Student: The target is a DUF2147 domain-containing protein from Halieaceae, and its site is a set of strands and their connecting loops. The binder is a 94-residue minibinder.

Target: MRKLVSILLLSTLAPTAPAASADGIWRTEANADNAFLEVTVGPCESDNSKTCGVITRALTEDGVADDYPHLGRVMIADMKDKGDGEYAGGRIWDPERDKEFKSTMVRSGNKLTVEGCVAFLCDGQTWTLVE

Starting binder: NELREEYIIEKYDALISKAVIKILKSKKSFEEKDEMLKKFMKKVKKELKKELKDKSDEEIDEIVEELKEENRKEHRKEIREYFKKNFFNNFFFQ

Predicted structure:
Amino acid sequence: MRKLVSILLLSTLAPTAPAASADGIWRTEANADNAFLEVTVGPCESDNSKTCGVITRALTEDGVADDYPHLGRVMIADMKDKGDGEYAGGRIWDPERDKEFKSTMVRSGNKLTVEGCVAFLCDGQTWTLVE
Amino acid sequence: NELREEYIIEKYDALISKAVIKILKSKKSFEEKDEMLKKFMKKVKKELKKELKDKSDEEIDEIVEELKEENRKEHRKEIREYFKKNFFNNFFFQ
Repeated sequence: MRKLVSILLLSTLAPTAPAASADGIWRTEANADNAFLEVTVGPCESDNSKTCGVITRALTEDGVADDYPHLGRVMIADMKDKGDGEYAGGRIWDPERDKEFKSTMVRSGNKLTVEGCVAFLCDGQTWTLVE
Repeated sequence: NELREEYIIEKYDALISKAVIKILKSKKSFEEKDEMLKKFMKKVKKELKKELKDKSDEEIDEIVEELKEENRKEHRKEIREYFKKNFFNNFFFQ
């Protein structure tokens, strides 16, 4: 009677969640004017053993801001992959203050928690995967 | 264990907590706060070595890292308030 069939196709079975790499295009948290950046994370151009993030789009309520002055700039630099989605030992550049801080980031699913640090005290944002 | 290791760790957790709050609330620059906290933690490490002489340098380093993590958890609100007010509030500007 009840064929529970189902679903063999679901058994592509293990869409292995990409477990650990932070590589991808990430959407930052939006500011009060609903503007945000897309940051493309991947191997650093100067050292492929490290992970960097480059500002590749800026978006506002009016659409893509092609005149955003920091397009192409490295925002996340020299992260070391520690395994299990954890990255440490890098730096993050704050465009508003033109300051660079020690940084860590952690991928979990479709979220990337990106932090800057003062000594051992850290805080930051949670970014979402664009793909 | 039966020893006072737990007491010593709790003492330094409280001292670090006090220093963090004092330094974050101060009128110092972020570079000065960074340096002050780093110097304070170096002092904590030296004192832990003196009080826990049976521990290797690696074991002391592990204790120091655990104290840092516990302090981040205990003061998450104060740290977040500091960062929202002073840094990382908004990455999108012209």

How do they meet?

Tutor: Three binder helices gather around the target's Phe120 and Leu121, and a phenylalanine-rich tail reaches toward its Met75 and Ile92. Every structure and binding verdict here is computed, not measured. Each design mutates the baseline, the best binder so far.

Student: What happens with valine 20 to arginine and phenylalanine 87 to leucine?

Tutor: Predicted affinity is far lower, with no reliable placement on the target. In the baseline, Val20 lies against target Phe120 and Leu121, and Phe87 against target Arg97, Phe101 and Val118. A charge beside hydrophobic side chains may be costly, as may the lost ring.

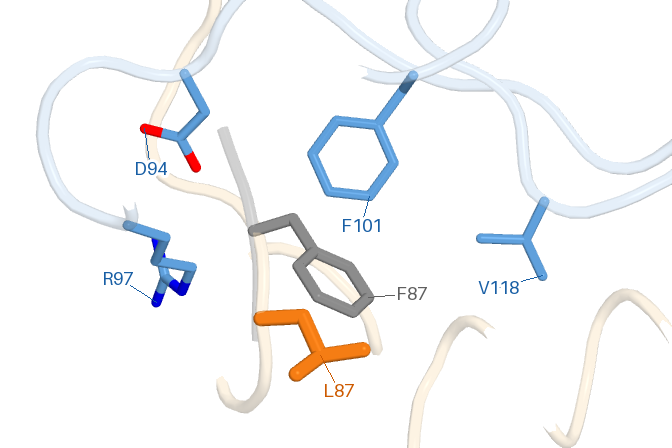
Phenylalanine 87 to leucine, with the old side chain gray, the new one orange, and target residues, including Arg97, Phe101 and Val118, blue. Dashes in these pictures mark polar contacts in a single prediction; only those that persist from model to model count as bonds in the text.

Student: And leucine 24 to glutamate with phenylalanine 92 to glutamine?

Tutor: That is a much poorer predicted binder, and its position is uncertain. Leu24 normally covers target Leu121, while Phe92 rests on a target patch including Phe36 and Tyr68. Polar replacements probably suit these surfaces less well.

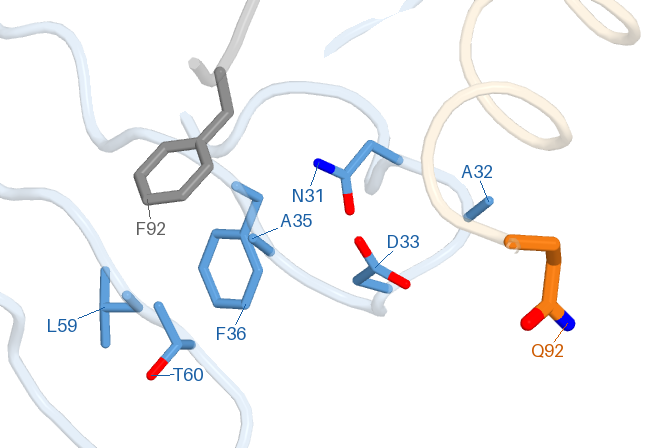
Phenylalanine 92 to glutamine, near target Ala35, Phe36 and Thr60.

Student: What about arginine 4 to lysine, phenylalanine 30 to methionine and arginine 72 to glutamine?

Tutor: Predicted affinity is higher, making this the baseline. Met30 keeps target Phe101 and exchanges target Lys99 for hydrophobic Val118. Gln72 retains the hydrogen bond to the target backbone at Phe120 and adds one at Cys122, a natural job for an amide. Either could help, whereas position 4 makes no lasting contact.

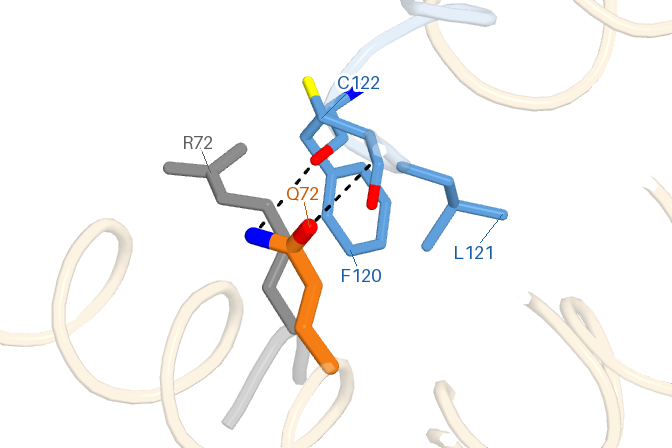
Arginine 72 to glutamine, beside target Phe120, Leu121 and Cys122.

Student: How about glutamine 72 to phenylalanine and phenylalanine 91 to aspartate?

Tutor: Predicted affinity falls sharply. Phe72, whose ring lacks polar groups, loses those hydrogen bonds. Asp91 leaves the target's Met75, Ile92 and Trp127, a hydrophobic surface likely to disfavor a charge.

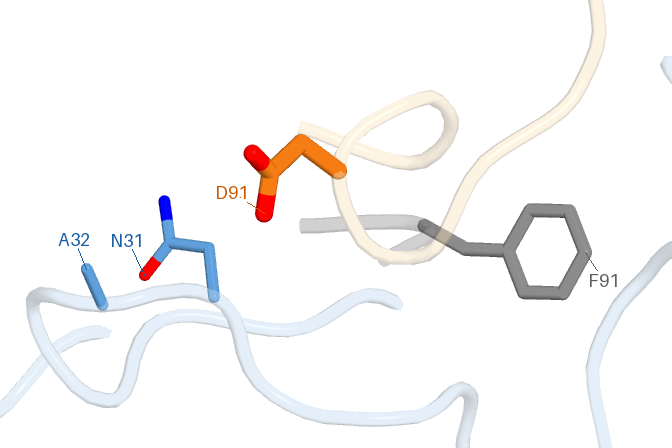
Phenylalanine 91 to aspartate, near target Asn31 and Ala32.

Student: Leucine 24 to arginine, phenylalanine 83 to valine and phenylalanine 92 to tyrosine?

Tutor: This is a far poorer predicted binder, without a trustworthy pose. Phe83 spans the target's Gly116 to Val118 and Leu121 to Asp123, probably too much for valine to cover. The other mutations add polarity at largely hydrophobic contacts.

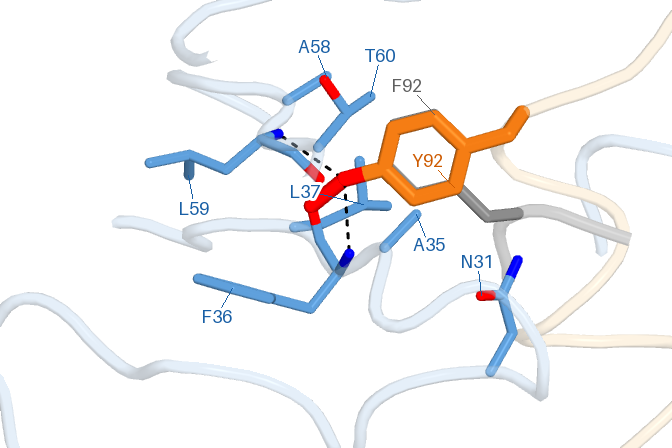
Phenylalanine 92 to tyrosine, with target Ala35, Phe36 and Leu37.

Student: What comes of aspartate 34 to leucine and lysine 85 to methionine?

Tutor: Much lower predicted affinity, and no dependable complex. Asp34 hydrogen-bonds to the backbone of target Ala119, which leucine's side chain cannot do. Lys85 bonds to target Arg97 through its own backbone, so it seems the less likely cause.

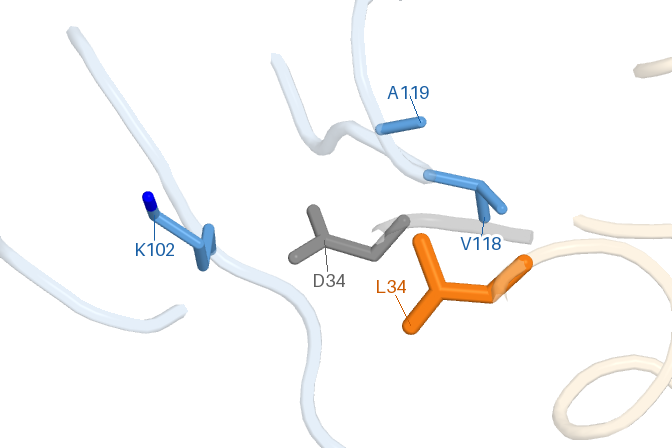
Aspartate 34 to leucine, near target Lys102, Val118 and Ala119.

Student: And phenylalanine 40 to alanine with lysine 84 to arginine?

Tutor: Predicted affinity is about the same, so the baseline stays. Position 40 has no steady target partner either way, and position 84 loses only a glancing contact with target Arg97.

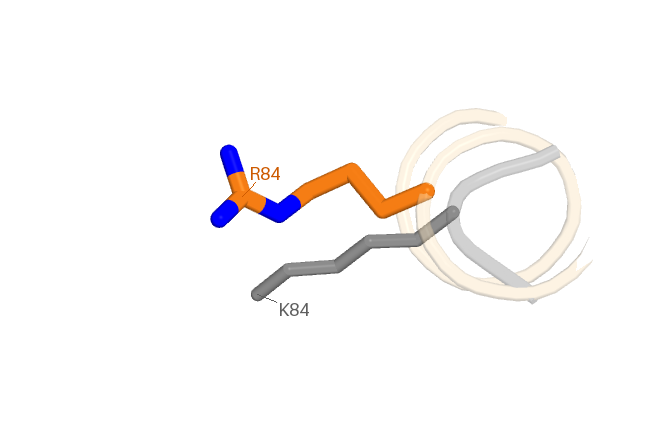
Lysine 84 to arginine, with no target residue near enough to draw.

Student: What about lysine 68 to tryptophan, asparagine 86 to glutamate and phenylalanine 88 to histidine?

Tutor: They give a much poorer predicted binder that cannot be placed reliably. Lys68 lies against target Phe120, where tryptophan might be too bulky. Asn86 and Phe88 only graze the target, so the cause remains unclear.

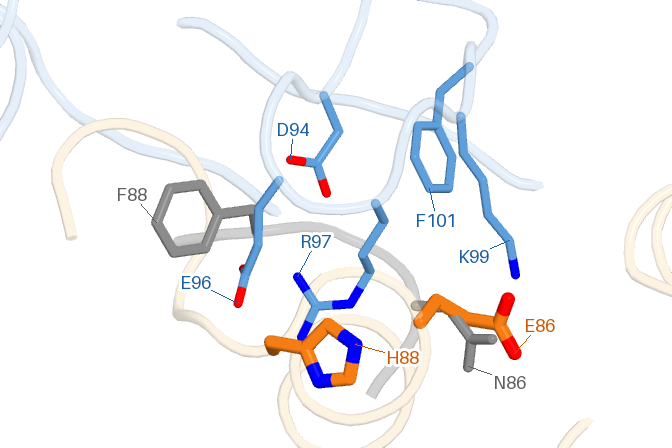
Phenylalanine 88 to histidine and asparagine 86 to glutamate, near target Asp94 and Arg97.

Student: Phenylalanine 88 to proline and asparagine 89 to aspartate?

Tutor: Predicted affinity is far higher, and this becomes the baseline. Asn89 had no steady partner, but Asp89 forms a salt bridge with target Arg97. Pro88 hardly meets the target, though it may stiffen the tail. The binder shifts, pairing its Arg76 with target Glu115 and its Asn90 with target Asp94. Neither mutation can be credited alone.

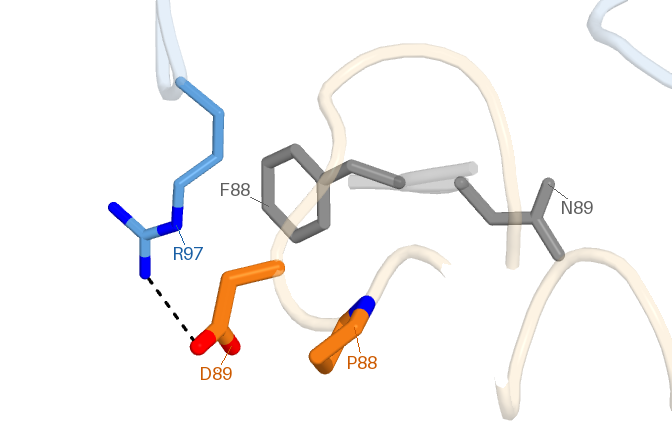
Phenylalanine 88 to proline and asparagine 89 to aspartate, beside target Arg97.

Student: How do asparagine 71 to glutamine and phenylalanine 91 to arginine fare?

Tutor: The design is a far poorer predicted binder. Gln71 gains packing against target Phe120, but Arg91 abandons the ring's place on target Leu37, Met75 and Pro95. The binder moves, and its Asp89 loses the salt bridge.

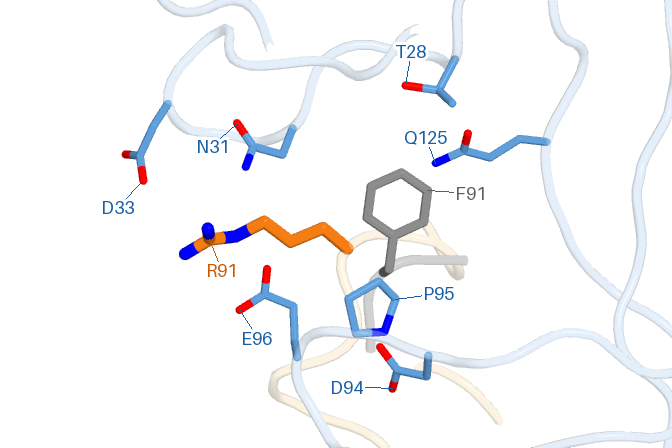
Phenylalanine 91 to arginine, among target Asn31, Pro95 and Gln125.

Student: And valine 20 to glycine, lysine 28 to asparagine, arginine 80 to lysine and phenylalanine 92 to lysine?

Tutor: Predicted affinity drops steeply, leaving the pose uncertain. Glycine removes the side chain touching target Phe120 and Leu121, and lysine brings a charge where Phe92 now meets target Met75 and Ile92. Both are plausible causes.

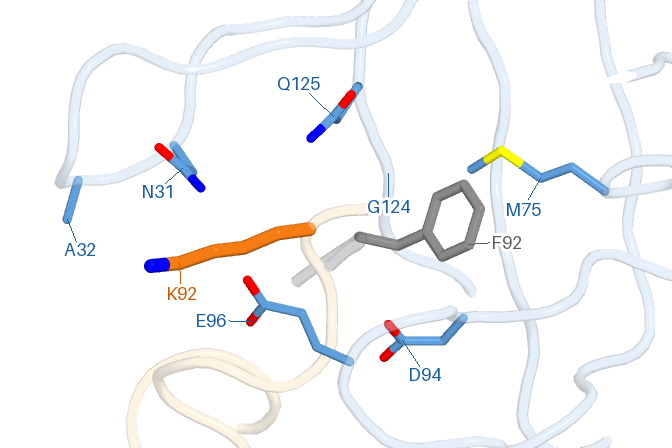
Phenylalanine 92 to lysine, near target Met75 and Asp94.

Student: What about valine 20 to isoleucine, glutamine 72 to lysine, aspartate 89 to asparagine and phenylalanine 92 to tyrosine?

Tutor: Predicted affinity is much lower. Ile20 keeps valine's contacts, but Lys72 loses the bonds to the target backbone, and neutral Asn89 loses the salt bridge. In the shifted pose, Tyr92 leaves target Met75 and Ile92 for Asn31 and Ala35.

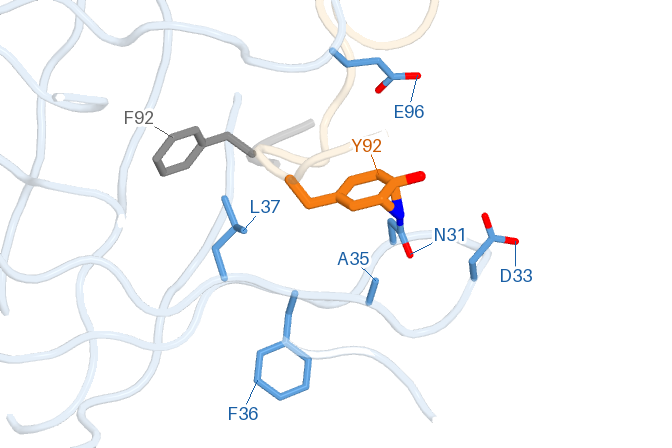
Phenylalanine 92 to tyrosine, near target Asn31 and Ala35.

Student: Asparagine 71 to proline, phenylalanine 91 to glutamine and glutamine 94 to histidine?

Tutor: That makes a far poorer predicted binder. His94 gains hydrogen bonds, including one to target Glu29, but Gln91 gives up the ring's hydrophobic contacts. Pro71 may also distort the binder's third helix.

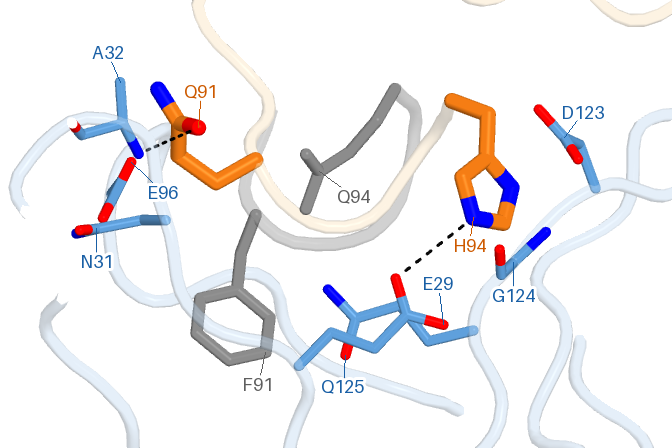
Phenylalanine 91 to glutamine and glutamine 94 to histidine, with target Glu29, Asn31 and Gln125.

Student: What follows from methionine 30 to aspartate, glutamine 72 to lysine, phenylalanine 83 to leucine and phenylalanine 92 to lysine?

Tutor: Far lower predicted affinity. The pose changes and every mutated position loses something: Asp30 its contact with target Val118, Lys72 its hydrogen bonds, Leu83 much of the ring's reach, and Lys92 all steady contact.

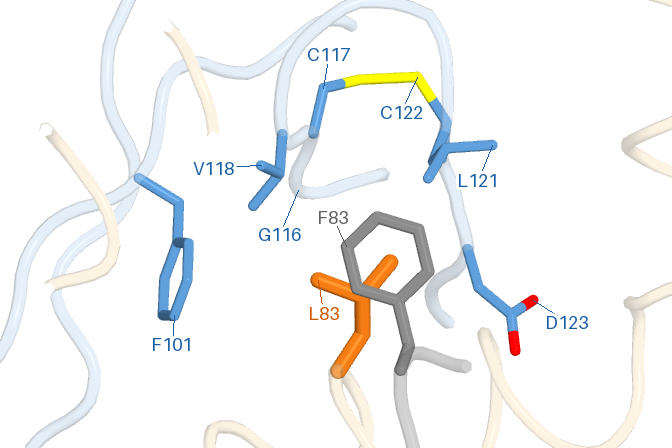
Phenylalanine 83 to leucine, near target Val118, Cys122 and Asp123.

Student: And asparagine 90 to leucine with phenylalanine 92 to valine?

Tutor: Predicted affinity is essentially unchanged, and the baseline stands. As the binder shifts, Val92 leaves target Met75 and Ile92 for Glu29 and Asn31. Leu90 trades a hydrogen bond to target Asp94 for packing on target Phe101 and a backbone bond to target Gln125. Gains may offset losses.

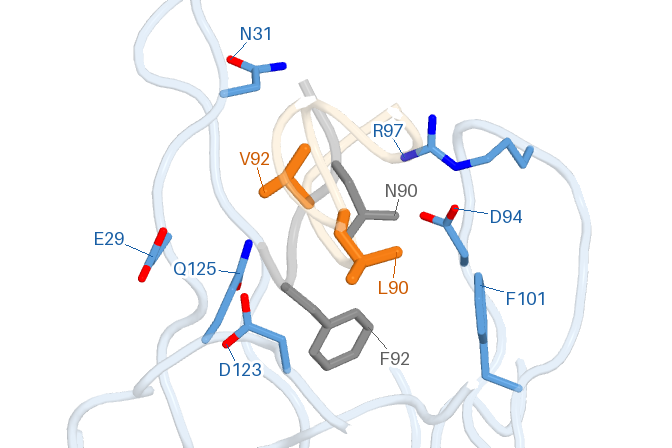
Phenylalanine 92 to valine and asparagine 90 to leucine, with target Glu29, Asn31, Asp94 and Phe101.

Student: How about methionine 41 to leucine, phenylalanine 83 to histidine, asparagine 90 to leucine and phenylalanine 93 to aspartate?

Tutor: It is a much poorer predicted binder, with no credible placement. Histidine makes Phe83's broad contact more polar, and aspartate might be repelled where Phe93 meets target Phe101 and Asp123. Met41's fit against target Phe120 could also suffer.

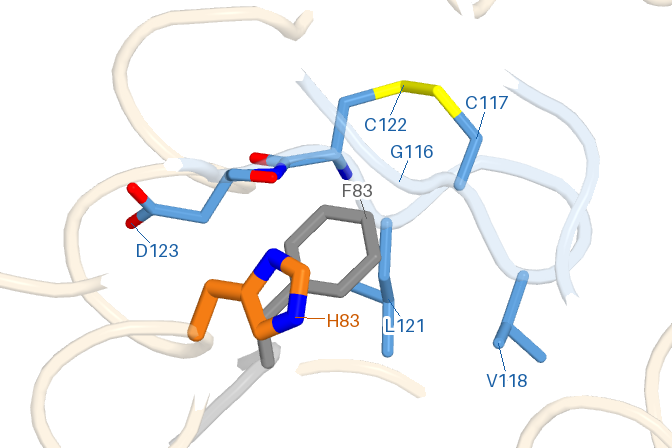
Phenylalanine 83 to histidine, near target Cys117, Val118 and Leu121.

Student: Tyrosine 12 to leucine, valine 20 to isoleucine, phenylalanine 40 to glutamate and glutamate 74 to lysine?

Tutor: This is a better predicted binder and becomes the baseline. Of these positions, only 20 steadily touches the target, where the larger isoleucine may fit more snugly against Phe120 and Leu121. Binder Leu37 also gains target Phe120, and binder Tyr82 gains target Val118. The other mutations could contribute indirectly.

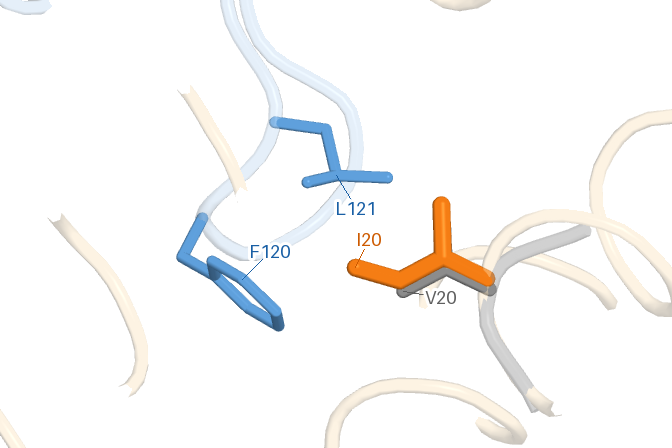
Valine 20 to isoleucine, beside target Phe120 and Leu121.

Student: Which design is best overall?

Tutor: That one, a far better predicted binder than the start. It carries Lys4, Leu12, Ile20, Met30, Glu40, Gln72, Lys74, Pro88 and Asp89.

Its sequence: NELKEEYIIEKLDALISKAIIKILKSKKSMEEKDEMLKKEMKKVKKELKKELKDKSDEEIDEIVEELKEENQKKHRKEIREYFKKNFPDNFFFQ

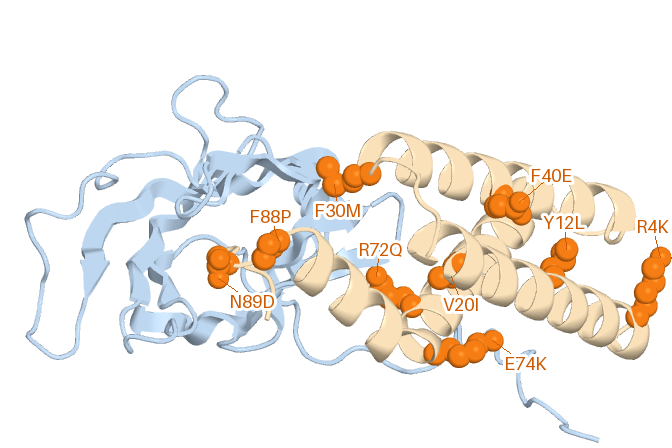
The final complex, with the target pale blue, the binder pale orange and side chains that differ from the start as orange spheres.

Student: So what does this target want from a binder?

Tutor: The predictions favor hydrophobic cover for its Phe120 and Leu121, supplied by binder Ile20, Leu24, Leu37 and Met41, with binder Met30 on target Phe101 and Val118. They favor phenylalanine at binder position 83, across the target strands, and at 91, against target Met75 and Pro95. The preferred polar contacts run from binder Asp34 and Gln72 to the target backbone, and from binder Asp89, following Pro88, to target Arg97.

They disfavor charges at binder positions 20 and 24, smaller residues at 83, polar ones at 91, and lysine or phenylalanine at 72. Position 92 seems best kept nonpolar, though valine is tolerated alongside Leu90. Because every design combines mutations, each single-position preference remains an inference.